The binder, a nanobody, covers a mostly helical surface on a DUF4351 domain-containing protein from Thermotogota. This surface mixes hydrophobic and charged side chains and takes in a few loop residues, some near the target's C-terminus.

Target sequence: MTLAKRLIDRGMKKGLEMGKADVIWKQMIKKFPNLQAAYLDKLKQLDEIRLDILALELLDIQSEEELKNHLPM

Starting nanobody: EVQLVESGGGLVQPGGSLRLSCAASDYPISTFSMGWYRQAPGKGREFVAAILRVGILKYADSVKGRFTISRDNSKNTVYLQMNSLRAEDTAVYYCAAIDPRNVLYEYWGQGTQVTVSS

The two are predicted to dock like this:
Amino acid sequence: MTLAKRLIDRGMKKGLEMGKADVIWKQMIKKFPNLQAAYLDKLKQLDEIRLDILALELLDIQSEEELKNHLPM
Amino acid sequence: EVQLVESGGGLVQPGGSLRLSCAASDYPISTFSMGWYRQAPGKGREFVAAILRVGILKYADSVKGRFTISRDNSKNTVYLQMNSLRAEDTAVYYCAAIDPRNVLYEYWGQGTQVTVSS
């Protein structure tokens, strides 16, 4: 695998993770409109698996307090 | 806290197969999202496969079609069936449990070595 191919693959993986974080953020603020923007920064630090887990759990989260337990600052 | 013990690693020729097991104790694996990660010498730990608590399966592109993750809740064990093994699959394989109620909490096994060599 060439250096250019490795750089492209890394960029594509990071882009997919950022896209998932953005969608989850939009869902979070739809549920909790006053949610602090620091949560988006935290979402951007998560890997794809944790983002997928959180996306599924978000369906059942009913308060900001519960959300803080799932993704503590 | 959950304790994880991997087994089933070893030396295998290219094109061969191995089945890894991850036996868990103290907590049922049905409460976690379970996964396999691997680390080759001089490289970072990379994702291989996961079975989320609700049963959704995820695979790294490099292993799709060759590896299968499964779980047996009655044996509290997660498996990784590895077929068509290649030299680049050589790594220490780690089992992980991620708590969906706090995604920052994770538990790891000790690892099992897989070596694919002629």

All structures and binding outcomes here are computational predictions, not experimental measurements. Residues are numbered sequentially along each chain, without an antibody numbering scheme. Every substitution is made in the binder, on the best design so far, called the baseline.

## Round 1: L52F

The binder's Leu52, in CDR2, only grazes the target's Ile49, Asp52, Ile53 and Leu56. With phenylalanine in its place, the design ranks better and becomes the baseline.

The ring rests against target Asp52, Ile53 and Leu56, probably filling space that leucine leaves open over this largely hydrophobic stretch of helix. Elsewhere, binder Lys58 gains contact with target Glu48, and the backbone of binder Pro100 forms a hydrogen bond to target His70.

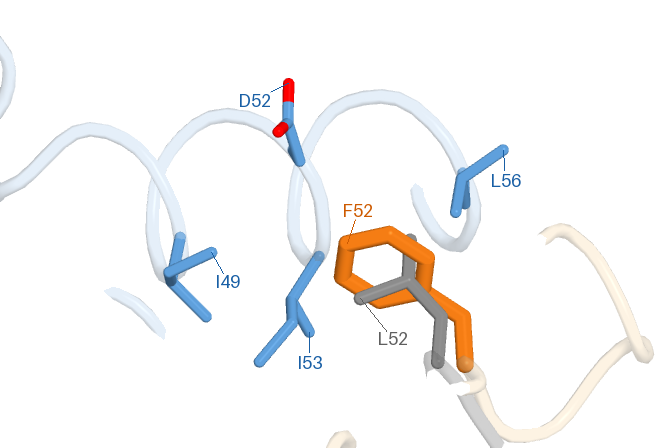
L52F beside target Ile49, Asp52, Ile53 and Leu56, with the old side chain in gray, the new one in orange and the target's residues in blue. In every panel, a dashed line is a polar contact in that particular model; the discussion ignores those that don't recur across predictions.

## Round 2: R101K

In CDR3, the binder's Arg101 makes only glancing contact with target Asn69 and His70. Lysine here is expected to help, and the substitution is carried forward.

Lys101 keeps the positive charge on a smaller side chain and brushes the same residues just as lightly. The contacts do not explain the gain.

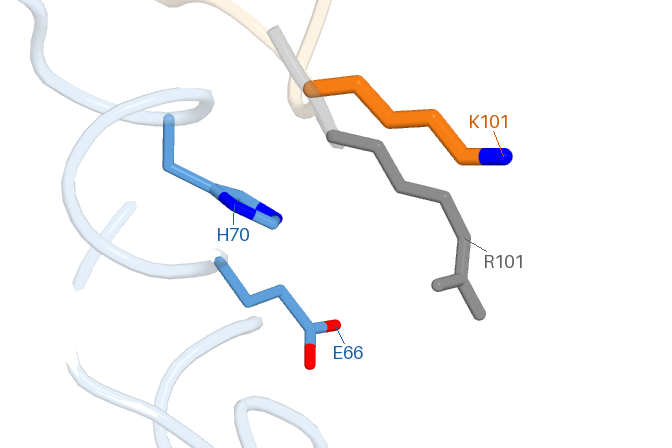
R101K with target Glu66 and His70.

## Round 3: P100I

This round puts isoleucine in place of the binder's Pro100, a CDR3 residue lying against target Glu57. The variant is predicted to bind more weakly, so proline stays.

Ile100 touches target Ile53 as well as Glu57, and its backbone bonds to His70. Binder Arg53 also gains a salt bridge with target Asp60. Since these additions do not pay off, proline's value may lie in restricting the backbone and holding the loop in shape.

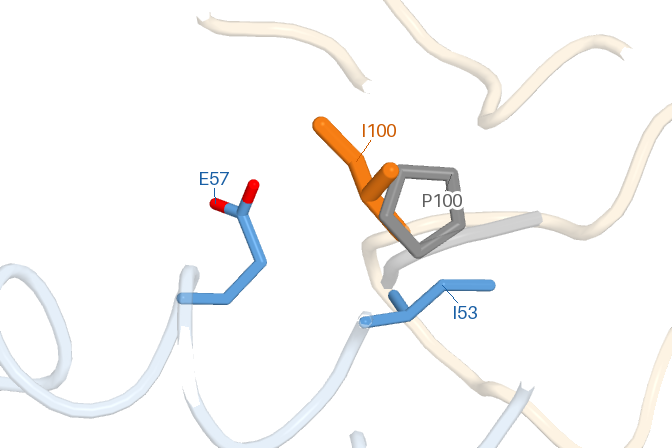
P100I with target Ile53 and Glu57.

## Round 4: P28S

The binder's Pro28, in CDR1, has no lasting contact with the target. Changing it to serine leaves the ranking essentially level, and the baseline is unchanged.

Serine does not engage the target either, although a backbone hydrogen bond appears between binder Lys101 and target His70. This proline, away from the interface, seems to matter less than the one at position 100.

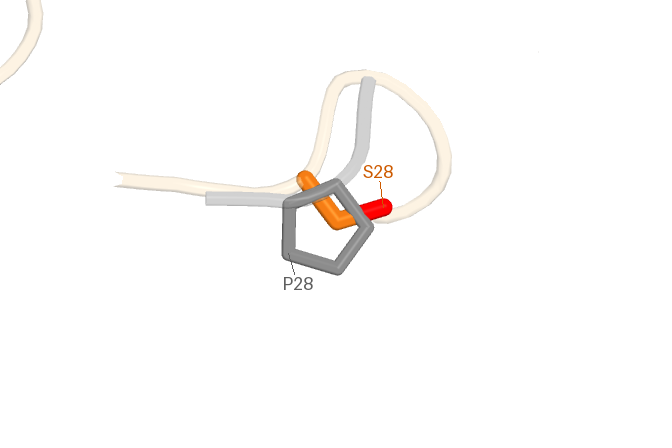
P28S, with no target residue near enough to be drawn.

## Round 5: D99E

The binder's Asp99 sits in CDR3 without any steady hold on the target. Lengthening it to glutamate is expected to hurt, and the substitution is dropped.

Glu99 finds no target partner. The backbone bond between binder Lys101 and target His70 shows up again, but binder Leu104 loses its contact with target Lys42. The charge is the same, so the shorter aspartate may be supporting the loop's conformation and affecting the interface indirectly.

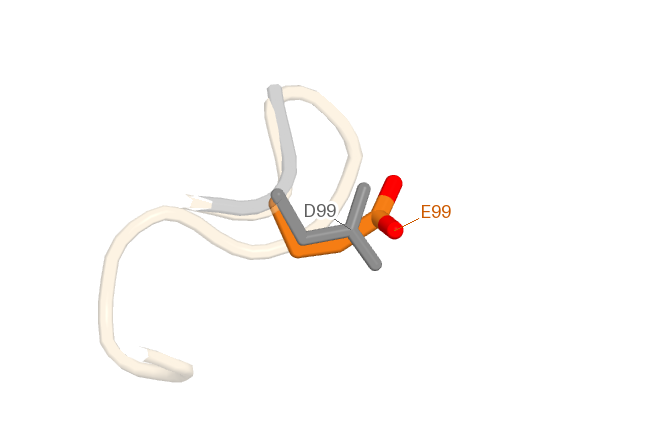
D99E, with no target residue within drawing range.

## Round 6: E106D

Near the end of CDR3, the binder's Glu106 forms a salt bridge with target Arg50. The aspartate variant ranks about the same, and the baseline keeps glutamate.

Asp106 makes the same salt bridge despite being one carbon shorter. The long, flexible arginine can apparently meet a carboxylate at either distance.

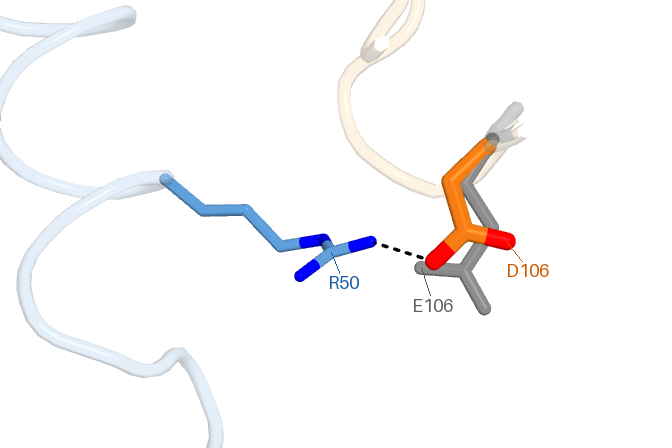
E106D with target Arg50.

## Round 7: I98T, P100L, N102L and L104I

Four CDR3 residues change together. In the baseline, binder Ile98 lies against target Arg50 and Ile53, binder Pro100 against Glu57, binder Asn102 against Pro72, and binder Leu104 against Lys42 and Pro72. The combination ranks far worse and is discarded.

The model cannot place this binder reliably, so there are no new contacts to interpret. The set removes a hydrophobic side chain at position 98 and the proline's constraint at 100, and it reshapes both residues that meet target Pro72. Any of these could contribute, and none can be singled out.

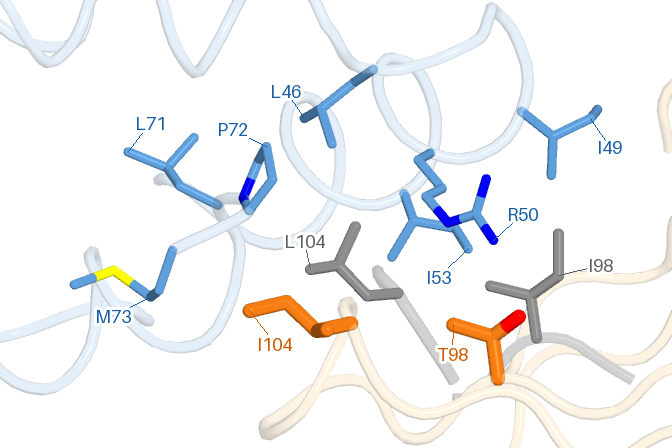
L104I and I98T with target Leu46, Ile49, Arg50, Ile53, Leu71, Pro72 and Met73.

## Round 8: K58W

The binder's Lys58, in CDR2, lies along target Glu48 and Ile49 and forms salt bridges with Glu48 and Asp52, although the like-charged target Lys20 is close. With tryptophan here, predicted binding is much weaker, and lysine is retained.

No dependable binding pose emerges. A bulky, neutral indole cannot pair with the target's acids and may not fit where the slender lysine does. Any relief from repulsion by target Lys20 appears too small to compensate.

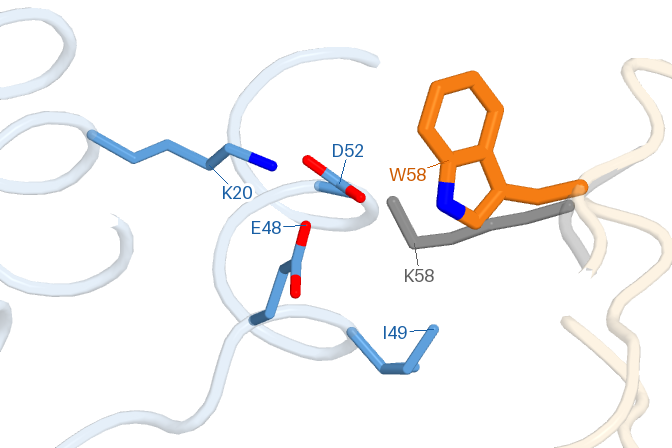
K58W with target Lys20, Glu48, Ile49 and Asp52.

## Round 9: L104G

Glycine replaces the binder's Leu104, removing a CDR3 side chain that leans on target Lys42 and Pro72. The design ranks worse and is set aside.

Gly104 has no stable target contact, and its neighbors shift. Binder Asn102 leaves target Pro72, while binder Val103 loses target Leu54 and moves its backbone hydrogen bond from His70 to Asn69. In CDR2, binder Arg53 gains a salt bridge with target Asp60, and binder Val54 meets target Leu56. Leucine probably both covers the target's proline and keeps this part of CDR3 in register.

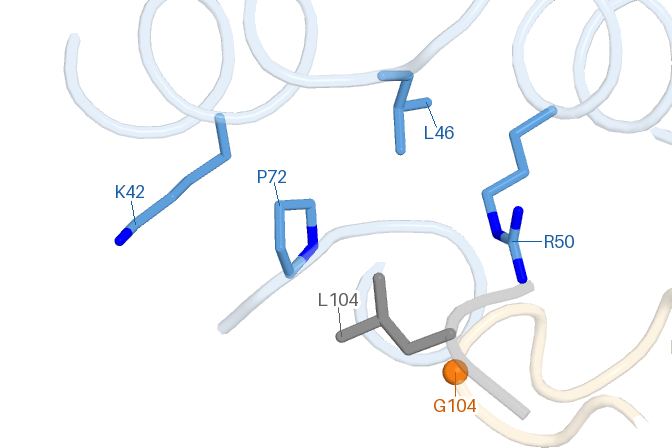
L104G with target Lys42, Leu46, Arg50 and Pro72.

## Round 10: E106P

The binder's Glu106, the salt-bridge partner of target Arg50, now becomes proline. This is expected to hurt badly, and the baseline stands.

The prediction no longer settles on a trustworthy pose. Proline offers the arginine no charge, and its ring may also distort the backbone at the base of CDR3. This round cannot separate those effects.

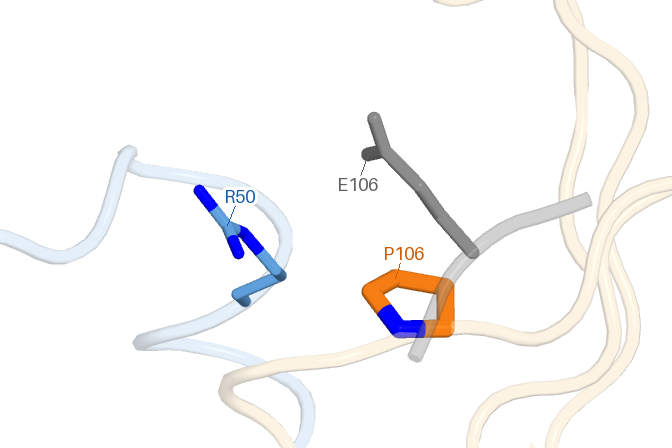
E106P with target Arg50.

## Round 11: R53D

In CDR2, the binder's Arg53 forms a salt bridge with target Glu57. Reversing its charge with aspartate gives a design that ranks worse, so the substitution is not kept.

Asp53 puts a negative charge near target Glu57, and repulsion is the likely cost. Binder Lys101 takes up a salt bridge with that glutamate, and binder Val54 replaces binder Ile56 against target Leu56. In CDR3, binder Asn102 slides from target Pro72 to Asn69, and binder Val103 loses target Leu54.

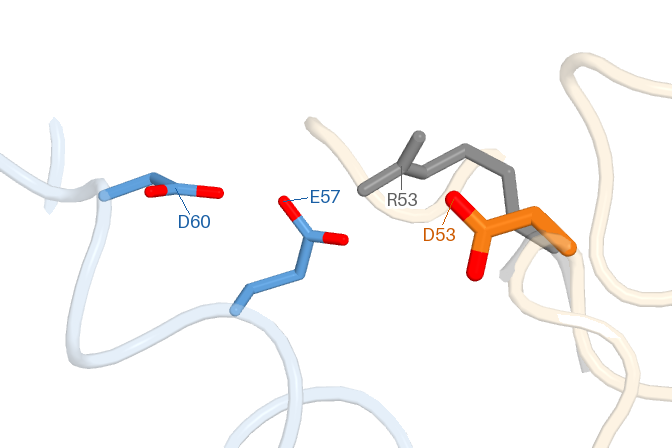
R53D with target Glu57 and Asp60.

## Round 12: R53H, I56L, Y105L and E106D

These substitutions span CDR2 and CDR3. Beforehand, binder Arg53 pairs with target Glu57, binder Ile56 touches target Leu56, binder Tyr105 has no steady target contact, and binder Glu106 pairs with target Arg50. The resulting design is predicted to bind much more tightly and becomes the baseline with all four substitutions.

Binder His53 lies against target Leu56 and Glu57 and hydrogen-bonds to the glutamate, while binder Asp106 keeps the bridge to target Arg50. Neither new leucine holds a steady contact with the target. Binder Val54 now covers target Leu56, binder Lys101 forms a salt bridge with target Glu57, and binder Leu104 lets go of target Lys42.

One plausible reading is that histidine supplies both packing and a polar partner while leaving Glu57 available to the lysine. However, the Val54 and Lys101 contacts also appear in round 11, so they do not guarantee a gain. E106D alone is neutral in round 6, and the other substitutions are not tested singly, so the credit belongs to the set.

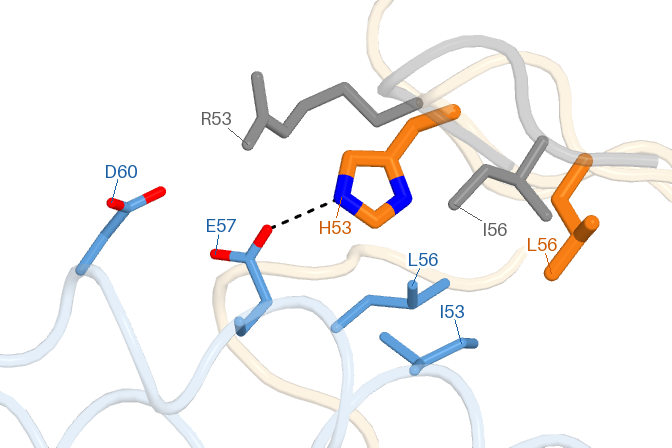
R53H and I56L with target Ile53, Leu56, Glu57 and Asp60.

## Round 13: D106Q

The binder's Asp106, paired with target Arg50, is exchanged for glutamine. Predicted binding is far weaker, and aspartate remains.

Gln106 still reaches the arginine, but with a hydrogen bond in place of the salt bridge. Binder Asn102 moves from target Pro72 to Asn69, and binder Val103 loses target Leu54 and rearranges against His70. Glutamate and aspartate rank alike here while glutamine and proline both fare much worse, which suggests that the negative charge is what matters.

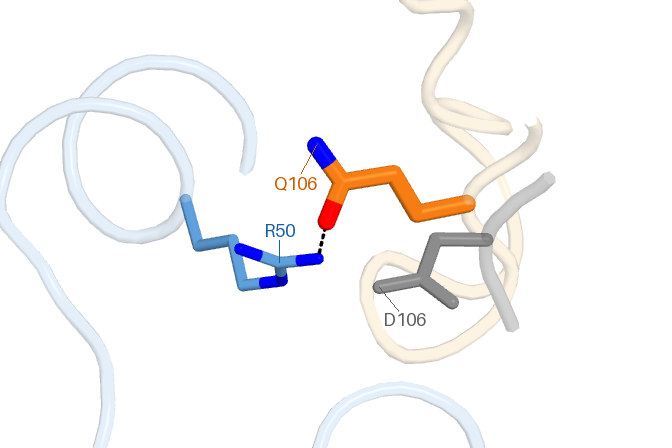
D106Q with target Arg50.

## Round 14: N102S

Serine is tried in place of the binder's Asn102, which rests against target Pro72. The variant ranks far below the baseline and is not carried forward.

Ser102 gives up the proline contact and hydrogen-bonds to the backbone of target Asn69. Next door, binder Val103 trades target Leu54 for Leu46. The shorter side chain may let the loop seat differently, at a cost that the new bond does not cover.

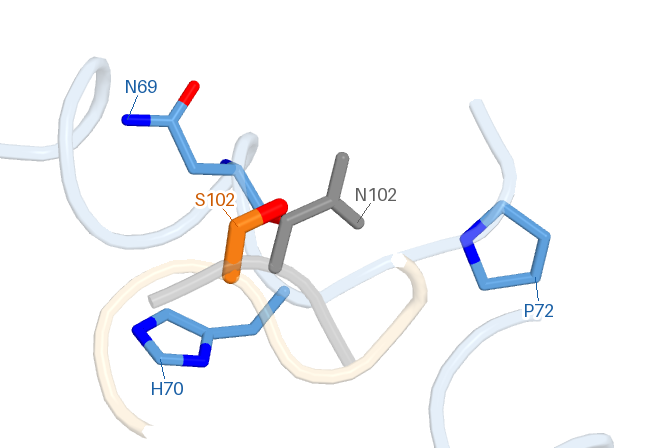
N102S with target Asn69, His70 and Pro72.

## Round 15: S33Y

The binder's Ser33, in CDR1, touches target Ile53. A tyrosine at this position is expected to hurt, so serine stays.

Tyr33 meets the same isoleucine and gains no other partner. The contacts give no clear cause, though crowding is possible, since binder Phe52, Ile98 and Val103 already surround that target residue.

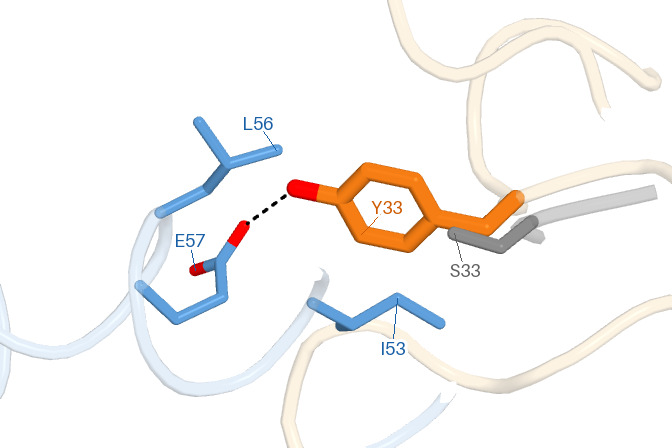
S33Y with target Ile53, Leu56 and Glu57.

## Round 16: F52Y

The binder's Phe52 spreads across target Ile49, Asp52, Ile53 and Leu56. Adding a hydroxyl to make tyrosine has no clear effect on the ranking, and the baseline keeps phenylalanine.

Tyr52 preserves those contacts and adds a hydrogen bond to target Asp52. That bond may only repay the cost of stripping water from the polar groups, leaving the ring as the useful feature.

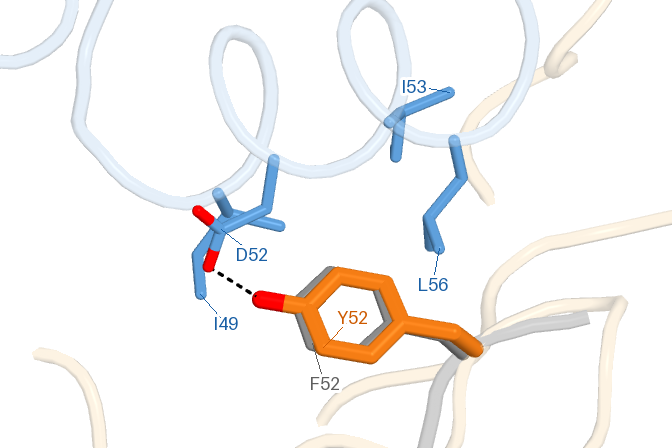
F52Y with target Ile49, Asp52, Ile53 and Leu56.

## What this target wants

The best design overall is the baseline from round 12, carrying L52F, R53H, I56L, R101K, Y105L and E106D. It ranks far better than the starting nanobody, and its interface is predicted with confidence.

Final sequence: EVQLVESGGGLVQPGGSLRLSCAASDYPISTFSMGWYRQAPGKGREFVAAIFHVGLLKYADSVKGRFTISRDNSKNTVYLQMNSLRAEDTAVYYCAAIDPKNVLLDYWGQGTQVTVSS

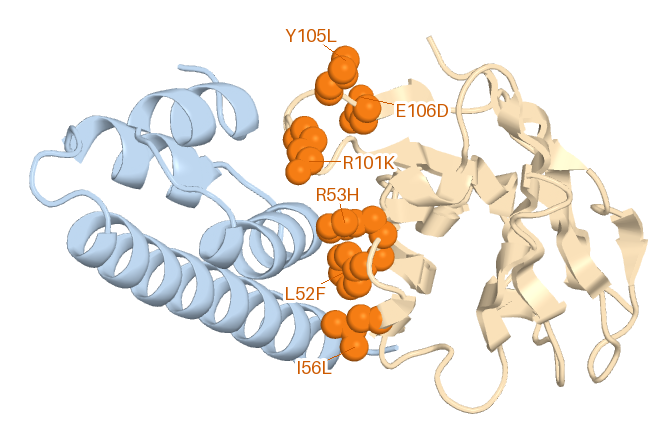
The final complex, with the target in pale blue, the binder in pale orange and the side chains that differ from the start as orange spheres.

The predictions favor hydrophobic cover over the target's Ile49, Ile53, Leu54 and Leu56. An aromatic ring suits binder position 52, with phenylalanine and tyrosine about equal. The binder's Phe47, Val54, Ile98 and Val103 complete this cover, although none is tested alone, and small serine is preferred to tyrosine at binder position 33.

Around that patch, the predictions favor complementary side chains: an acid of either length at binder position 106 for target Arg50, and lysine at 58 for target Glu48 and Asp52. In the best design, binder His53 and Lys101 share target Glu57. Toward the target's C-terminus, binder Asn102 and Leu104 hold Pro72, while the backbone of binder Lys101 and Val103 bonds to His70.

The models disfavor losing the charge at binder position 106, placing an acid at 53 or tryptophan at 58, and shrinking 102 or 104. They also prefer binder Asp99 and Pro100 to the replacements tried, probably for the sake of CDR3's shape. An added contact or hydrogen bond does not by itself improve predicted binding, particularly when the loop's existing contacts shift along with it.